User: How can a 63-residue minibinder cover the greasy side chains on 8-oxo-dGTP diphosphatase from Brevibacillus while satisfying the polar backbone between them?

Target: MIRYTICFLKQGSRFLMLNRFHPPTMGLWNGVGGKIEPGESPLMSVLREVWEETGIRLETATYKGVISWKLDGSLTGGMHAFLAELPDDLIYATPSLVEEGVLAWKEEDWLLHPDNSGVPENLPLFLPVMLSTTDCFAYHFDYSKGRVVAHEKRPLPELIK

Starting binder: MRFILVDDLLHIQDKKGNVLASIDLKKEVKNEDEIRKAVSKYVPDEKDLEKLVKKIMELLGLI

Predicted structure:
């Protein structure tokens, strides 16, 4: 069962990123999101989390697929991934200290730089694909000792065409 | 309209990827009639509706 959501909040060439105070991605820049509450759809959850963590009210978000993982062969998890285009005229002052961590604007090329150790190791493996297509994918990552040791991408099937 | 399955969750989305509804197939539907009622307003064409209902029934092991 996919229990989490994540949203990448894009404004032009930059993203509003959250550096969390707590696990799972403590100390790393990632999208905004959290645990899906009982009775919530993934969309309801991600819109709520964006509002709670940033104060930004989104009308909707674009679904990009599911990101899942297996840690050291046994512990699994996953999140529904969304992309939201923020209005070009939105002004959001950063750095901003919030309950969950620190929000800051990060340029796309900084986030995706191959030497960047400030983001989760899987982020540069899925985000470029999400930005390049409207198709939805399942991204799966096998971790061993905190490192990605295998990953795969599969199109999510459409039940009818 | 696109119908994408992730685990037991059926996402119903427009061509831009905006989610219009999500249906937990294991919790919200038990038979063909309930499946049809849950998805029919998103599938106006009867042929497409029957294809979708049949596919969901197959996935649930009802046929």

Advisor: The starting binder spans two areas. Its first strand and second helix meet the target's tail, L156 to I160, while its second strand and the following loop lie against a patch around target P42 and Y63. All structures and binding effects here are computed predictions, not laboratory measurements. Each trial mutates the best design so far, called the reference.

User: Binder L52, in the second helix, rests against target L159 and I160. True or false: L52->A weakens predicted binding.

Advisor: True, and greatly. The variant has no reliable placement on the target. Alanine is probably too short to support the tail's hydrophobic side chains, so L52 stays.

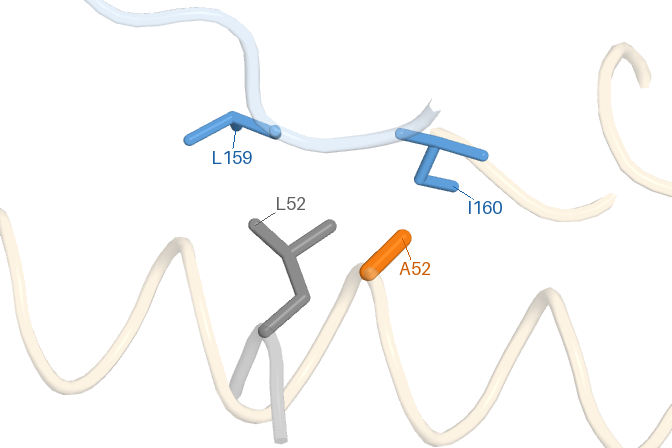
L52->A beside target L159 and I160, with the old side chain gray, the new one orange and target residues blue. Here and below, any dashes link polar atoms that lie close in one sampled model; the description keeps to bonds found in a majority of the models.

User: Binder F3, in the first strand, forms a backbone hydrogen bond with target L159 and leans on I160. Is F3->M neutral?

Advisor: No, it is predicted to be detrimental and is dropped. The binding pose becomes uncertain. Flexible methionine may be a poor substitute for a flat, rigid ring.

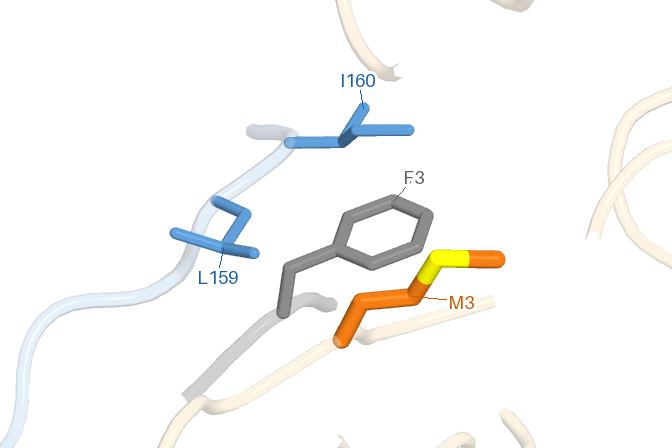
F3->M with target L159 and I160.

User: In the binder's second strand, L9 contacts target P42 and L10 contacts target L159. True or false: L9->V + L10->K would favor binding.

Advisor: False; the prediction strongly disfavors it, and both leucines remain. No dependable pose emerges. Shortening one hydrophobic side chain or charging the other could be responsible.

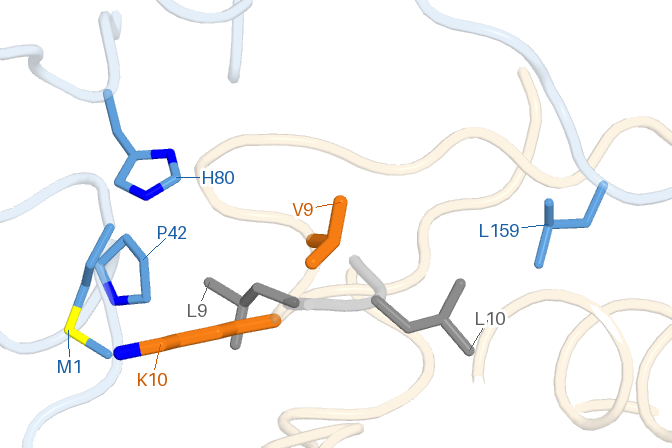
L9->V + L10->K overlaid on the reference pose, with target M1, P42, H80 and L159.

User: Binder S22, in the third strand, grazes target S41 and P42. What is the effect of S22->K?

Advisor: Negative, by a wide predicted margin, so serine stays. The complex is no longer modelled with confidence. Perhaps a long, charged side chain cannot fit here.

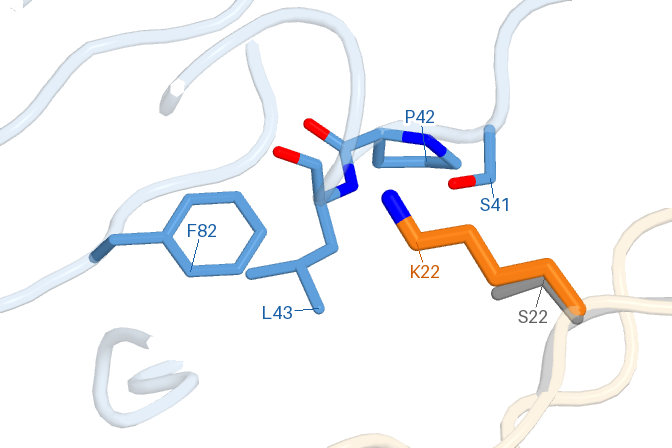
S22->K overlaid on the reference pose, with target S41, P42, L43 and F82.

User: Binder K55, in the second helix, lies against target L159. Should K55->E be considered a gain-of-binding variant?

Advisor: Yes, the predicted gain is large, and this becomes the reference. E55 contacts target I160 and hydrogen-bonds to its backbone. That bond may help, but so may simply removing a positive charge near the target's terminal lysine.

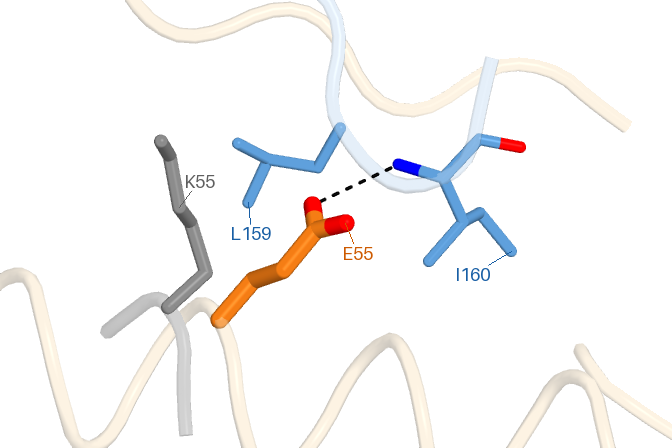
K55->E with target L159 and I160.

User: Binder H11, in the second strand, sits on target P42 and Y63. Give me a call on H11->F: keep, cut, or indifferent?

Advisor: Keep; predicted binding improves, and the reference now includes it. F11 retains those contacts and reaches target H80. A larger, less polar ring probably suits this cluster of rings better.

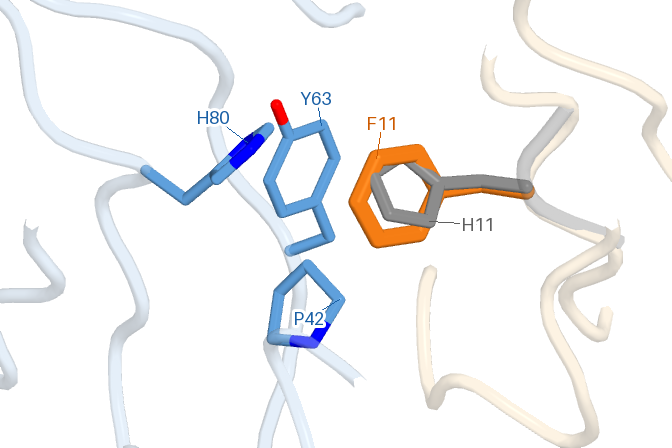
H11->F with target P42, Y63 and H80.

User: Binder K15, in a loop, only brushes target T134. True or false: K15->E makes a weaker binder.

Advisor: False; predicted binding hardly shifts, and the reference stands. Glutamate is just as peripheral, which probably explains why reversing the charge matters so little.

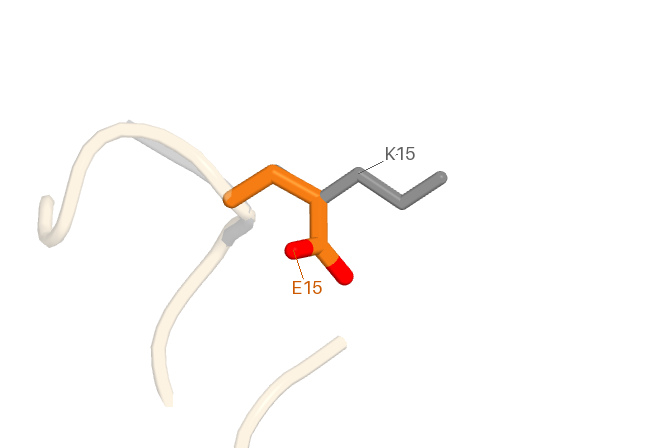
K15->E, with no target residue near enough to be drawn.

User: Binder F11 contacts target P42, Y63 and H80, and binder E55 hydrogen-bonds to target I160. Is F11->Y + E55->V a neutral change?

Advisor: No, it is predicted to be severely detrimental and is discarded. Y11 keeps the ring contacts and adds a hydrogen bond to target H80, but binder V6 loses touch with H80. V55 gives up target I160 for L159. The hydroxyl may disturb the patch, or valine, a poor helix former, may unsettle the helix; the trial cannot separate them.

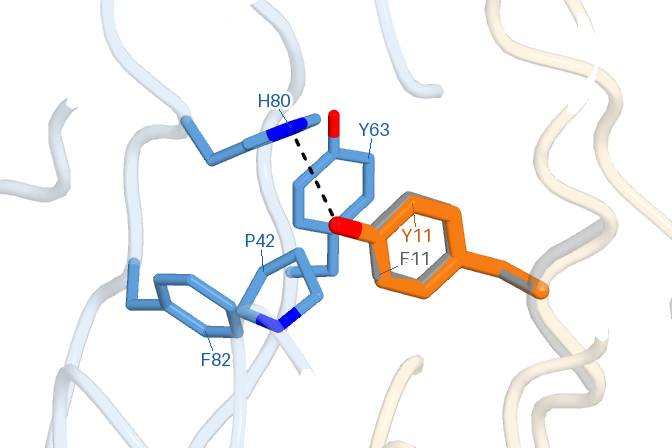
F11->Y with target P42, Y63, H80 and F82.

User: Binder Q13, in the second strand, skims target Y63 and C136. Binder loop residue N18 contacts target T60 and hydrogen-bonds to T62. True or false: Q13->T + N18->K would favor binding.

Advisor: True in the prediction, and both enter the reference. T13 makes no lasting target contact, and K18 keeps only T60. Binder R2 also loses a salt bridge to target D135 and its packing against E158. The contacts do not explain the gain. Threonine's preference for strands might contribute, but neither mutation is tested alone.

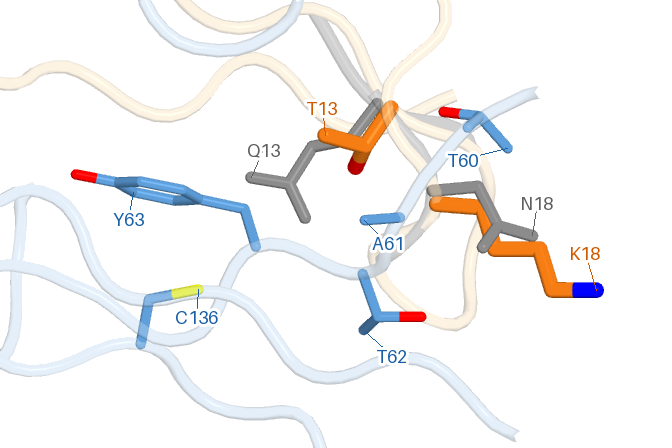
Q13->T + N18->K with target T60, A61, T62, Y63 and C136.

User: Binder F3 still meets target L159 and I160, and binder K18 rests on target T60. What is the effect of F3->Y + K18->N?

Advisor: Neutral, as modelled, so neither is adopted. Y3 preserves the backbone bond and the I160 contact, while N18 trades target T60 for a hydrogen bond to T62. Position 3 appears to accept another aromatic ring.

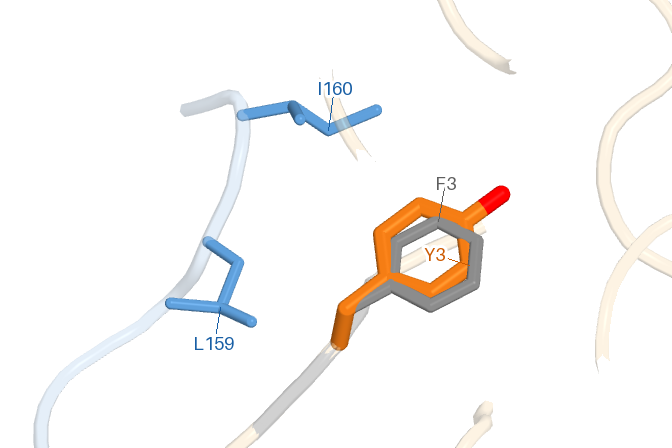
F3->Y with target L159 and I160.

User: In the second helix, binder D48 grazes target I160, while binder E55 contacts target L159 and I160 and bonds to the latter's backbone. Is D48->L + E55->L a gain-of-binding variant?

Advisor: No, predicted binding is about level, and the reference holds. Both leucines meet the tail only lightly. The lost hydrogen bond therefore seems dispensable, unless L48 compensates. Removing lysine may have been the important part of K55->E.

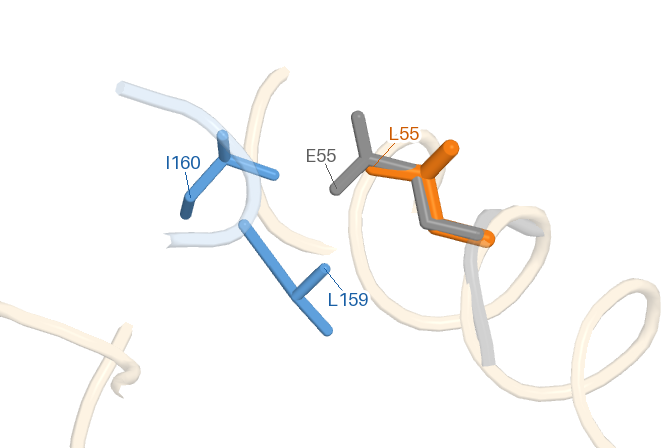
E55->L with target L159 and I160.

User: Binder K16, in the loop, lightly touches target T62 and T134. Keep, cut, or indifferent on K16->H?

Advisor: Indifferent; predicted binding is flat, and K16 remains. Histidine makes the same glancing contacts, so this position probably contributes little.

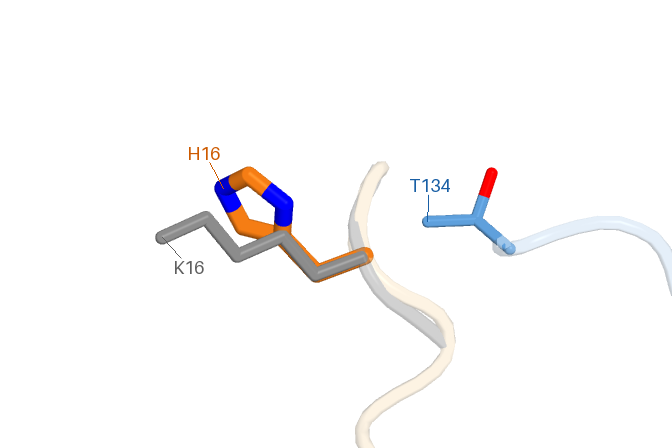
K16->H with target T134.

User: Binder V6, in the first strand, nestles among target Y63, V66, H80 and L156. True or false: V6->L weakens binding.

Advisor: False; predicted binding is much the same, and valine stays. L6 holds target V66 and L156 but loses Y63 and H80. The remaining hydrophobic contact may be sufficient.

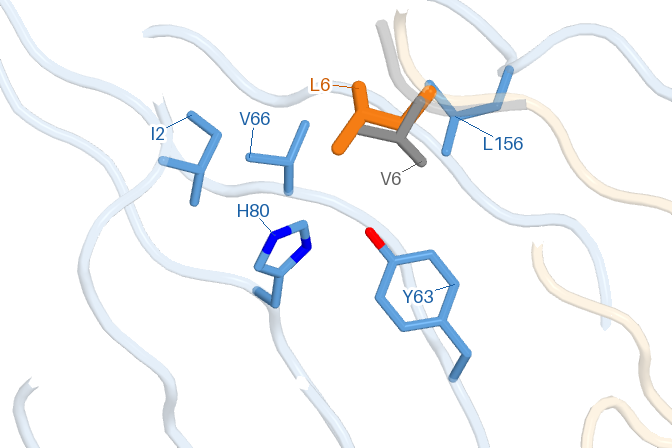
V6->L with target I2, Y63, V66, H80 and L156.

User: Back to binder F3, with its backbone bond to target L159 and its ring against I160. Is F3->E neutral?

Advisor: No, predicted binding worsens, so it is rejected. E3 keeps the backbone bond but loses the contact with target I160. Together with the methionine and tyrosine variants, this suggests that the ring itself matters.

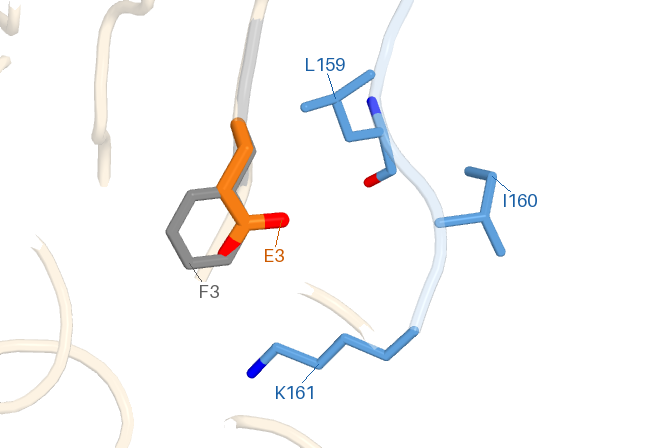
F3->E with target L159, I160 and K161.

User: Binder F11 sits among target P42, Y63 and H80, and binder K18 on target T60. True or false: F11->W + K18->R would favor binding.

Advisor: False; binding is predicted to be essentially unaffected, and the reference is unchanged. W11 additionally reaches target F82 and hydrogen-bonds to Y63, while R18 only skims target T60, A61 and T62. A bigger ring apparently fits, but extra contacts need not bring a benefit.

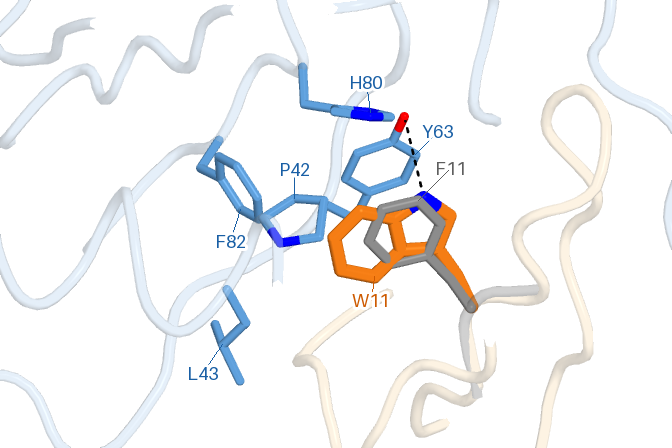
F11->W with target P42, L43, Y63, H80 and F82.

User: Binder L9 leans on target P42. What does L9->I do?

Advisor: Nothing appreciable to predicted binding, so L9 stays. Isoleucine keeps the P42 contact, presumably because it offers similar hydrophobic bulk.

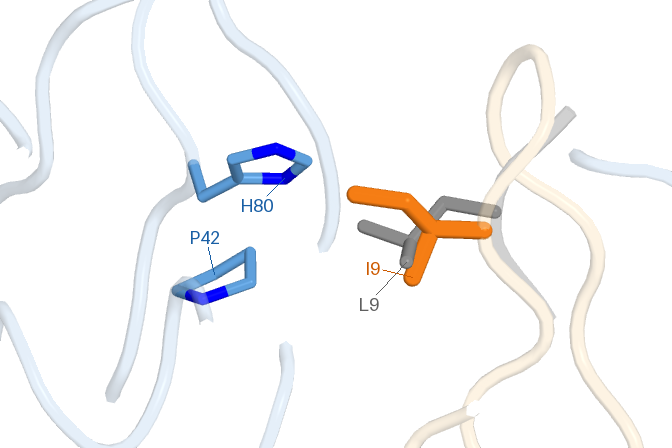
L9->I with target P42 and H80.

User: Binder K18 contacts target T60. Should K18->A count as a gain-of-binding variant?

Advisor: No, it is neutral in the prediction and is not carried forward. A18 only brushes target T60, A61 and T62. Lysine seems unnecessary here, which hints, without proving it, that Q13->T drove the earlier joint gain.

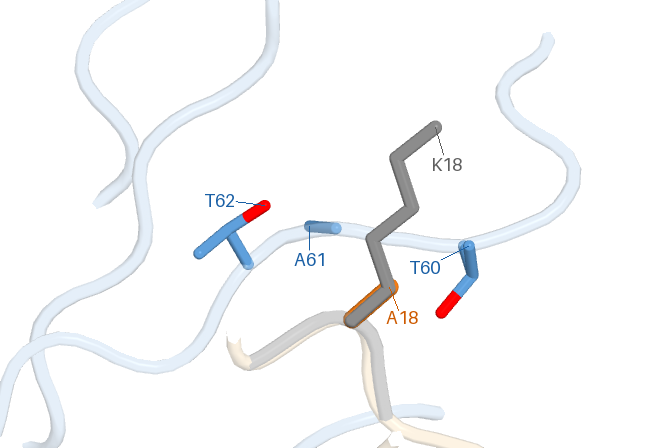
K18->A with target T60, A61 and T62.

User: Which design comes out best, and what does this target want from a binder?

Advisor: The best carries H11->F + Q13->T + N18->K + K55->E. It is predicted to bind far better than the starting design, with a confidently modelled interface.

Final binder: MRFILVDDLLFITDKKGKVLASIDLKKEVKNEDEIRKAVSKYVPDEKDLEKLVKEIMELLGLI

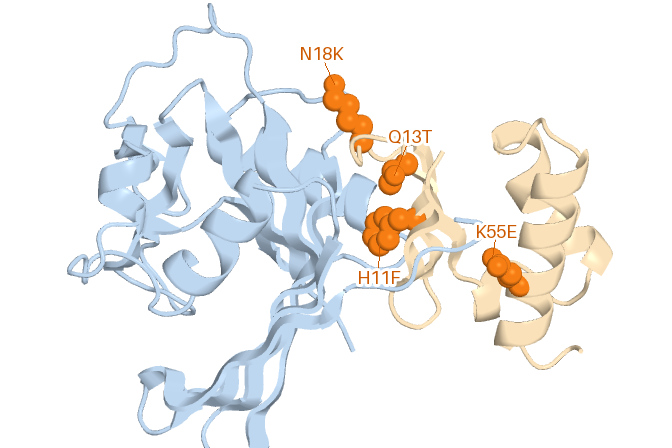
The final complex, with the target pale blue, the binder pale orange and side chains that differ from the start as orange spheres.

The predictions favor a hydrophobic cradle for the target's tail. Binder F3 and L5 pair with the backbone of target L159 and P157, while binder L10, L52 and L59 surround L159. Position 3 favors an aromatic ring against target I160, and position 52 needs more bulk than alanine offers. At 55, glutamate is much preferred to lysine, though its hydrogen bond may be optional.

At the patch around target P42, Y63 and H80, the predictions favor phenylalanine over histidine at binder position 11, with leucine or isoleucine at 9 and valine or leucine at 6. Binder G17 and V19 add backbone bonds to target Y63 and A61. Loop positions 15, 16 and 18 tolerate the substitutions tried, and T13 is worth retaining despite its uncertain role.

The predictions argue against methionine or glutamate at 3, alanine at 52 and lysine at 22. They also disfavor the pairs L9->V + L10->K and F11->Y + E55->V, although neither loss can be pinned on a single mutation.